Edits to a minibinder against the flagellar protein FlhE

A phenylalanine flanked by arginines marks this site on FlhE, a flagellar protein from Tatumella, and beside it runs a strand with its backbone open to pairing. The starting binder, a 73-residue miniprotein, lays its first helix across this surface and pairs its third strand with the target's strand.

Target sequence, possibly one domain of the protein: MSRLSRWLSAGLLAVAPALAADITLSKTLAGPALSVRGQWATSQPLVFRGPPEGRIQQTRWFYRLNGPIPAGFQAQLCRGTVCIALDSGRGNTGYFTDAPVSGTFRFSFRVLSGEAIRPQLRVISAGVTISYRQLSAAGQQSAPVKAGATTAVTSGQPF

Starting binder: DEEELERIAEEWFEFMMEMMQEEFGPNFTFRVYRDGQQLQQGQQQNDEDLREVFRRALENDLQIEFLPPPPRQ

Predicted complex (target, then binder):
Amino acid sequence: MSRLSRWLSAGLLAVAPALAADITLSKTLAGPALSVRGQWATSQPLVFRGPPEGRIQQTRWFYRLNGPIPAGFQAQLCRGTVCIALDSGRGNTGYFTDAPVSGTFRFSFRVLSGEAIRPQLRVISAGVTISYRQLSAAGQQSAPVKAGATTAVTSGQPF
Amino acid sequence: DEEELERIAEEWFEFMMEMMQEEFGPNFTFRVYRDGQQLQQGQQQNDEDLREVFRRALENDLQIEFLPPPPRQ
């Protein structure tokens, strides 16, 4: 009765490595310090640029604190004015699927009142990784008309 | 502060390598962009060189793009 395990391990994992996402973009920054209990501390913007037809297929995040995650800690990832709650220091979401690849993300963090936190809680790092697909490869949109390409001579193309 | 930036870049590198190996396997293609303009392109075969790319990207607020490896040739 190992058919299910053989079947699972064989085909499906190999078929969907890209989730139809051809291109992955990533940015990371140093996160903010949390200096006031109960108040949101917001990261610098994570600005992504990509082709105008590009649509987000998957969004992944990570963040790391300078110590253990305290009780009452909350984290959000926002794109524009739309935010999701983050339940852990790394994960993924489809919530921003079909949004334009170009856009701005921000993280926000806080610790709710009630439990004392250490004097210096800091988000050391926070990063966003998105995957997107467009009708053609990103490079295809920008410049199919390289003069060298029309001659079919590839020796003149820089690498 | 320089030590901390190196730690952040290493965390970013490890996070991405784990993901890219799962999605594309080894030797993926990468590109580095500033404001939509490509500054660099390579194919990863040396982890230390790629770590330097991540460090520079972190320091300069650059975007890194990842693509599958080119066809074998």

All structures and binding effects described here, however reasonable, are computed rather than measured. Each mutant is built on and compared with the parent, the best design up to that point. Edits always refer to the binder.

1. L58W+I64V. Binder L58, in the second helix, rests against target T28 and L29, while I64, in the third strand, pairs backbone to backbone with target S26. Predicted affinity falls sharply, and the model finds no dependable pose. Tryptophan may be too bulky, or valine may support the strand less well; the two effects cannot be separated.

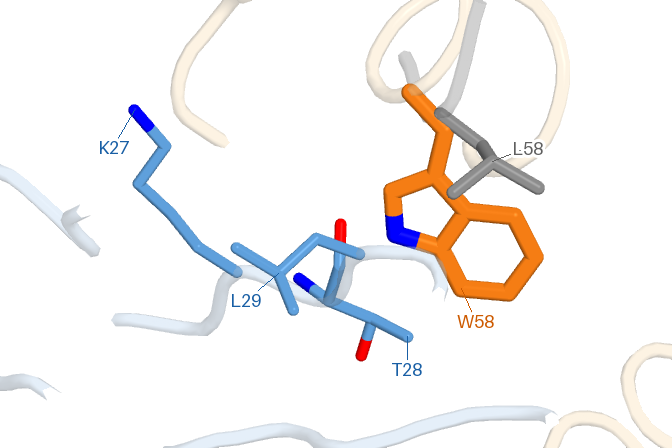
L58W overlaid on the parent's pose, with the old side chain gray, the new one orange and target K27, T28 and L29 blue. Throughout, dashed lines are the polar contacts of just the one model drawn; the discussion ignores those that don't recur across predictions.

2. W12F+Q63E. Binder W12, in the first helix, hydrogen-bonds to target S26 and T28 and packs against both, as well as K27 and F62. In the third strand, Q63 lies against target L25 and K27 and hydrogen-bonds to the R49 backbone. The mutant is predicted to bind far worse and has no reliable placement. Each edit removes a hydrogen-bond donor, and either could be responsible.

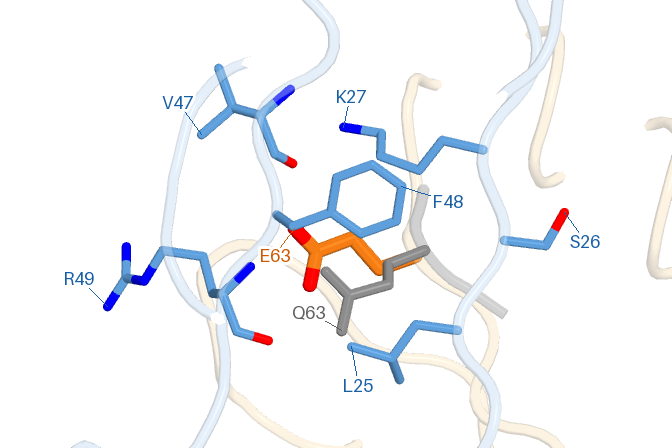
Q63E overlaid on the parent's pose, near target L25, K27, F48 and R49.

3. E11D+E18K. Both glutamates belong to the first helix: E11 forms a salt bridge with target R64 and a hydrogen bond with S125, and E18 bridges to target R90. By the model, this mutant is much less likely to bind, and its position is uncertain. Aspartate may fall short of its partners, while lysine would bring a positive charge toward an arginine.

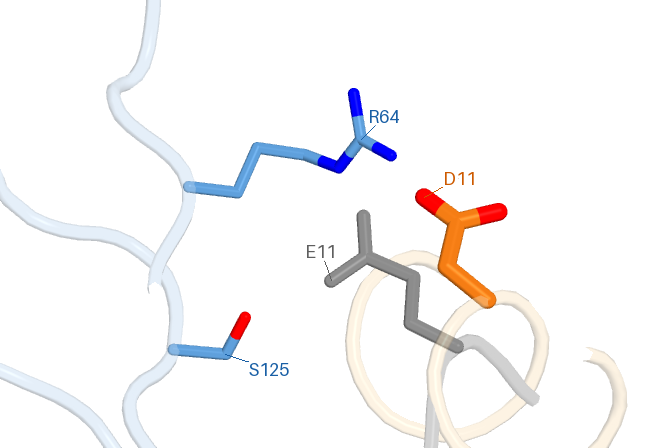
E11D overlaid on the parent's pose, beside target R64 and S125.

4. W12F. The tryptophan that spans target S26, K27, T28 and F62 now changes alone. A far weaker binder is expected, with no trustworthy pose. An aromatic ring seems insufficient here, probably because phenylalanine lacks both the breadth of the indole and its hydrogen-bonding NH.

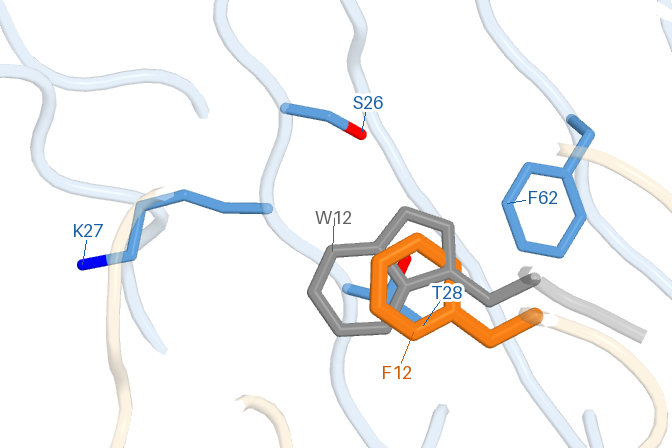
W12F among target S26, K27, T28 and F62.

5. Q63E. This edit alone puts a charge on the glutamine that touches target L25, K27 and the R49 backbone. Predicted affinity falls steeply. E63 packs against target L25, K27 and F48 without the hydrogen bond, and binder E11 and L58 lose their packing on target R64 and T28, respectively. A carboxylate is probably costly to shield from water beside leucine and phenylalanine.

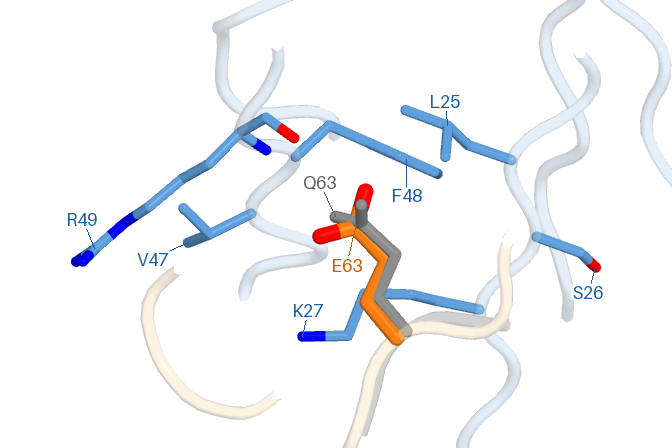
Q63E beside target L25, K27, F48 and R49.

6. I8M+G36N. Binder I8, in the first helix, fits against target A30, I124 and S125, whereas the loop residue G36 only grazes target R49. The mutant is predicted to bind worse. M8 trades target I124 for L29, and N36 makes no lasting contact. Binder L58 also leaves target L29, and D61 loses its backbone hydrogen bond to target K27. The longer methionine may disturb its neighbors, though the loop edit could contribute.

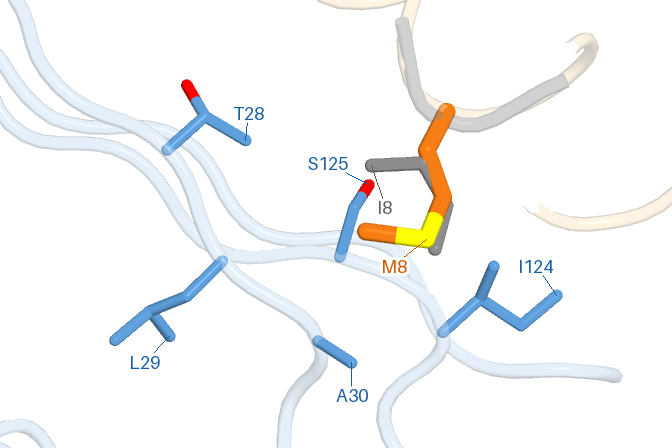
I8M near target L29, A30, I124 and S125.

7. D61N+Q63E. The loop residue D61 holds target K27 through a salt bridge and a backbone hydrogen bond, and Q63 lies against target L25 and K27. The result is less likely to bind, by the model. N61 only brushes K27, E63 packs against L25 and F48, and binder M20 leaves target T24. A looser grip on K27 and a charge beside nonpolar residues may both matter, but the contacts do not explain why the loss is milder than with Q63E alone.

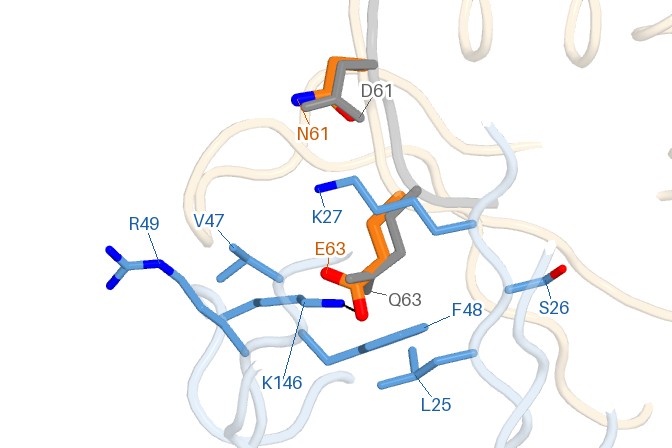
D61N and Q63E with target L25, K27, F48 and R49.

8. F24Y+D61N. Binder F24, in the first helix, makes only glancing contact with target D22 and T24, while D61 is paired with target K27. Predicted affinity rises, and this mutant becomes the parent. Y24 hydrogen-bonds to T24 and to the D22 backbone. N61 keeps the backbone bond to K27 and replaces the salt bridge with a hydrogen bond. The added hydroxyl plausibly anchors the helix to this polar patch, although neither edit is tested alone.

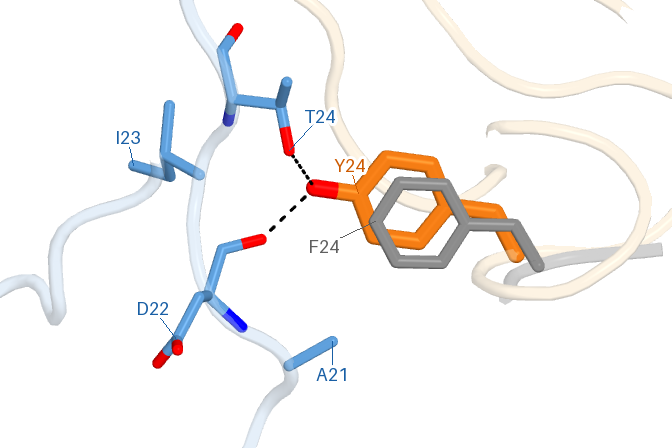
F24Y beside target D22, I23 and T24.

9. F15H+I64V. In the first helix, F15 packs against target F62 and R90, and in the third strand I64 pairs with target S26. The mutant is expected to be a much weaker binder, and the model cannot place it with confidence. The smaller, more polar histidine may cover F62 poorly. However, I64V also appears in mutant 1 and could account for both losses.

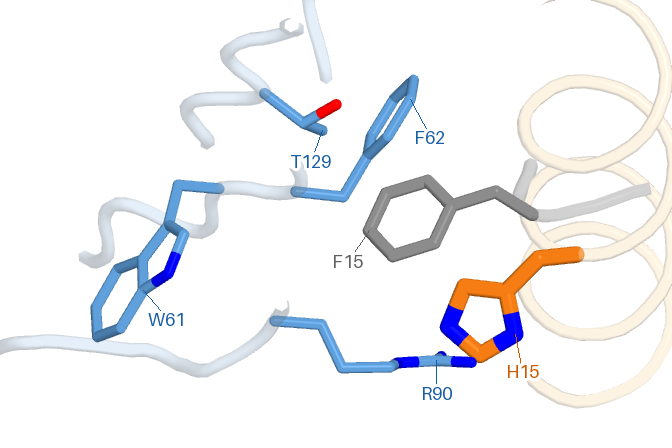
F15H overlaid on the parent's pose, near target F62 and R90.

10. I8D+P68Y. Binder I8 sits against target A30, I124 and S125, while P68, in the loop after the third strand, has no persistent contact. Predicted binding is far worse, and the pose shifts. D8 scarcely reaches target R64, I124 and S125. Y68 gains a backbone bond to target D22, but binder Y24 loses both its hydrogen bonds. New packing elsewhere, including binder V32 on target F159, does not compensate. A charge in the largely nonpolar spot that I8 occupies is a likely cause, though not an isolated one.

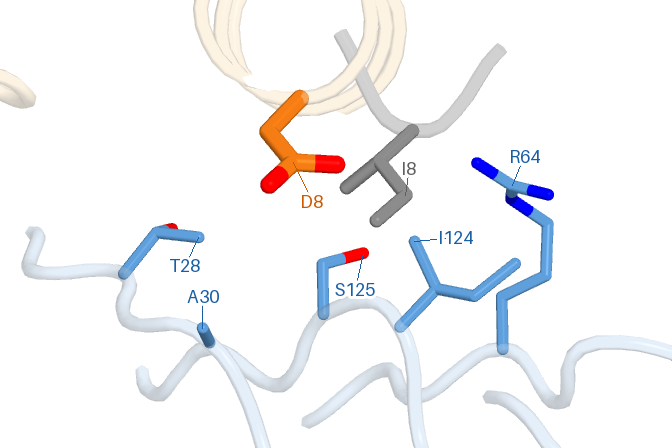
I8D near target A30, R64, I124 and S125.

11. E11Q+L58M. In this parent, E11 packs against target F62 as well as binding R64 and S125, and L58 covers target T28 and L29. The model rates the mutant much less likely to bind and settles on no clear pose. Glutamine keeps the length of glutamate but cannot form the salt bridge, which may explain the loss; the more flexible methionine may add to it.

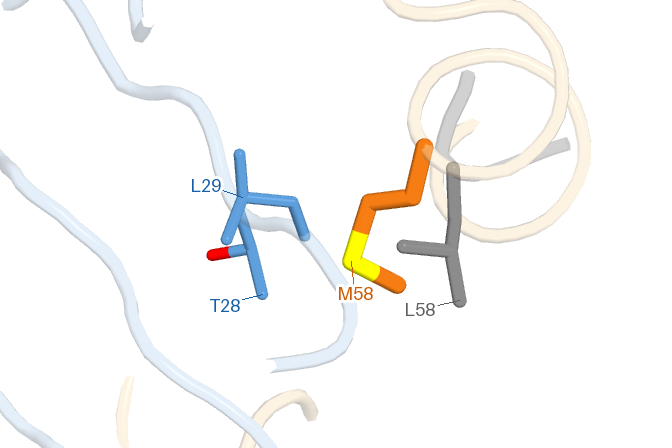
L58M overlaid on the parent's pose, next to target T28 and L29.

12. Q63M. Here the glutamine contacts target L25, K27 and F48 and hydrogen-bonds to the R49 backbone. The mutant is expected to be a stronger binder and is carried forward as the parent. M63 packs against L25 and F48 alone, giving up the R49 bond, and binder N61 loses a hydrogen bond to target K27. Since glutamate also gives up the R49 bond yet fares badly, nonpolar character appears to count for more here than that bond does.

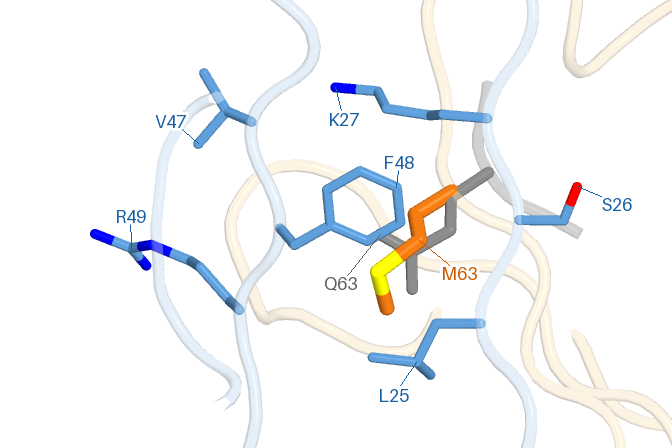
Q63M beside target L25, K27, F48 and R49.

13. M19K+Y24F. Binder M19, in the first helix, lies against target R60 and T129, and Y24 hydrogen-bonds to target T24 and the D22 backbone. Predicted affinity falls a long way. K19 still packs against R60, bringing like charges together, and F24 merely skims D22. Binder F15 gains contact with R60, but repulsion and the missing hydroxyl probably outweigh this, in unknown proportions.

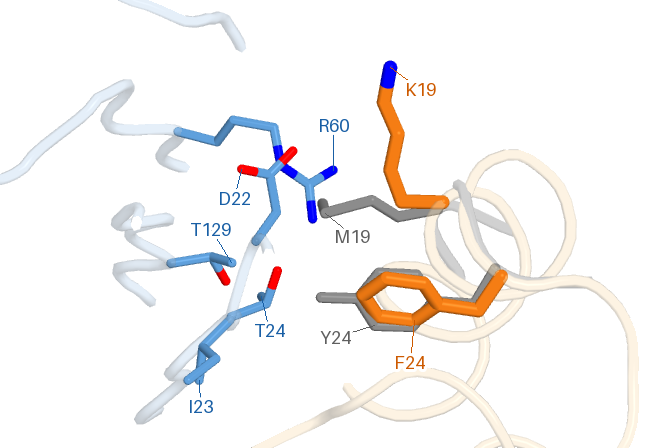
M19K and Y24F with target D22, T24, R60 and T129.

14. E23Q+L62A. Binder E23, in the first helix, forms a salt bridge with target R60, and the loop residue L62 lightly touches target S26 and K27. Predicted affinity is about unchanged, so the parent stays. Q23 grazes target D22 and T24, and A62 remains as peripheral as the leucine. Binder E11 loses contact with target F62, and L58 with T28 and L29. The R60 bridge seems dispensable, perhaps because water competes for it.

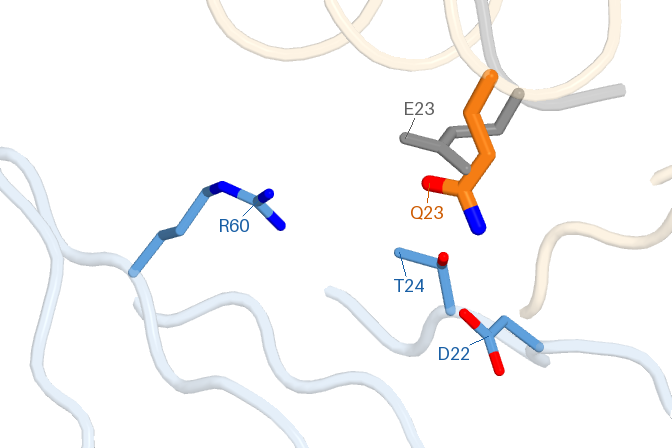
E23Q near target D22, T24 and R60.

15. W12A. A methyl group replaces the indole that packs against target S26, K27, T28 and F62 and hydrogen-bonds to the serine and threonine. The mutant is predicted to bind much worse, and no convincing complex emerges. Alanine presumably leaves a gap in the middle of the interface. Together with W12F, this points to a need for the full tryptophan side chain.

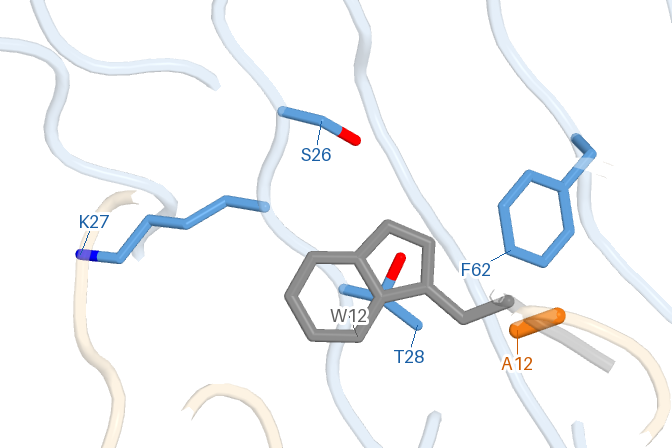
W12A overlaid on the parent's pose, among target S26, K27, T28 and F62.

16. E11K. This single edit reverses the charge of the glutamate that engages target F62, R64 and S125. Binding becomes far less likely, by the model, and the pose is unresolved. Lysine would turn attraction to R64 into repulsion, the most probable reason for the drop.

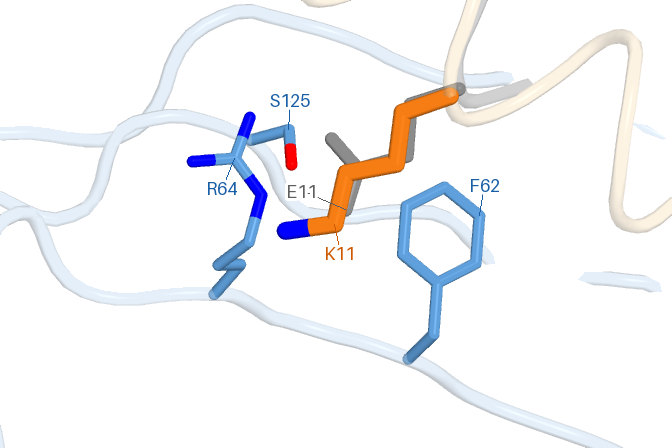
E11K overlaid on the parent's pose, near target F62, R64 and S125.

17. E23Y. An aromatic side chain replaces the glutamate paired with target R60. The mutant is predicted to bind about as well as the parent, which is retained. Y23 just reaches target T24, and binder Y24 adds a hydrogen bond to the T24 backbone. As with glutamine at this position, losing the R60 bridge appears to cost little.

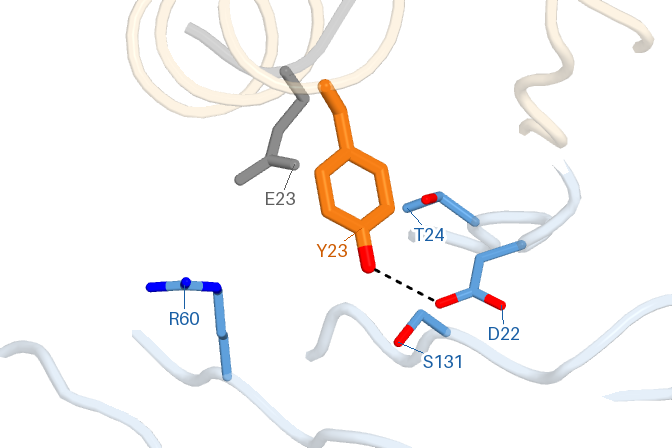
E23Y near target D22, T24, R60 and S131.

18. E11N+Q41E. Binder E11 ties the first helix to target R64 and S125, while Q41, in the second strand, has no regular partner on the target. A much weaker binder is expected, with no well-defined pose. Asparagine is both shorter and uncharged, which makes it the likelier cause, although Q41E might affect the binder's own fold.

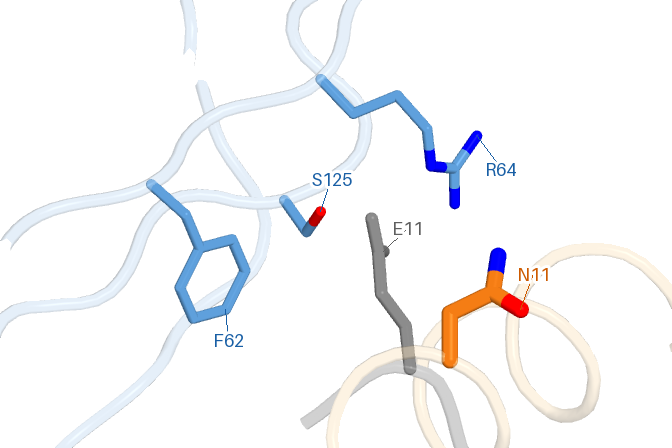
E11N overlaid on the parent's pose, near target F62, R64 and S125.

19. E23K+E65A. Binder E23 bridges to target R60, and E65, in the third strand, lies against target I23 and L25. The mutant is predicted to bind better and replaces the parent. K23 packs against target D22, forms a salt bridge with it and hydrogen-bonds to T24, while A65 only brushes target T24 and L25. Binder Y24 gains packing on D22 and T24 and a bond to the T24 backbone. The bridge from binder E18 to target R90 is lost, as is M19's contact with target T129. The new charge pair may help, as may removing an acid from a nonpolar surface, but their shares are unknown.

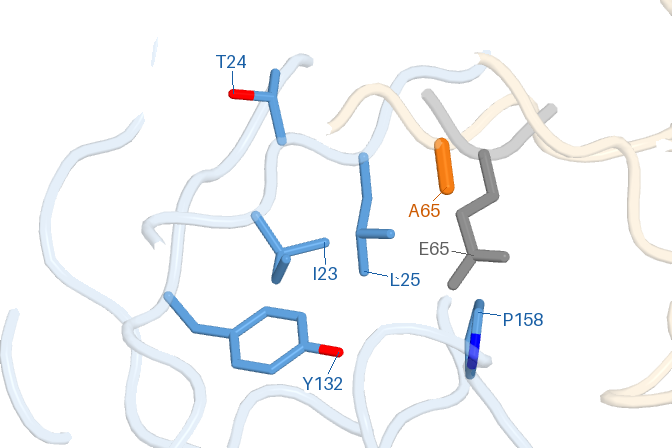
E65A beside target I23, T24 and L25.

Mutant 19 is the best design overall. It carries E23K+F24Y+D61N+Q63M+E65A, has a confidently modelled interface and is predicted to bind far better than the starting binder.

Final binder: DEEELERIAEEWFEFMMEMMQEKYGPNFTFRVYRDGQQLQQGQQQNDEDLREVFRRALENNLMIAFLPPPPRQ

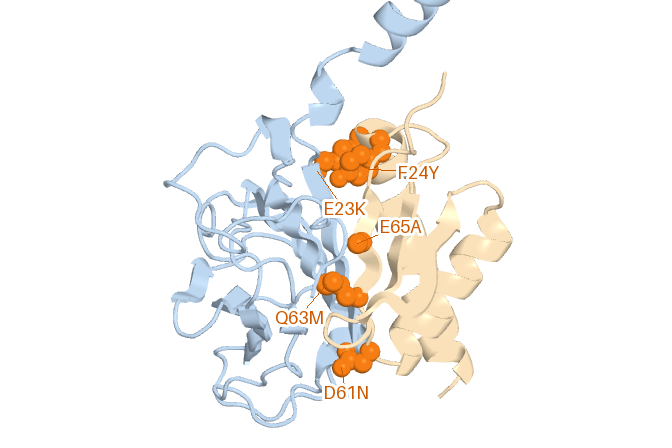
The final complex, with the target pale blue, the binder pale orange and side chains that differ from the start as orange spheres.

The predictions favor a binder with tryptophan at position 12, against target S26 to T28, and glutamate at position 11, facing target R64 and S125. Every mutant altering either is predicted to bind far worse. Binder I64 and F66 pair with the target backbone at S26 and T24, and position 63 does best with methionine against target L25 and F48. Paired edits give less certain support to nonpolar I8, F15, M19 and L58, and to hydrogen-bond donors, K23 and Y24, at target D22 and T24. The salt bridge to target R60 appears expendable. The predictions argue against smaller side chains at binder position 12, positive charges facing target R64 or R60, and acids at binder position 63 and probably 8, where the target offers mostly nonpolar surface.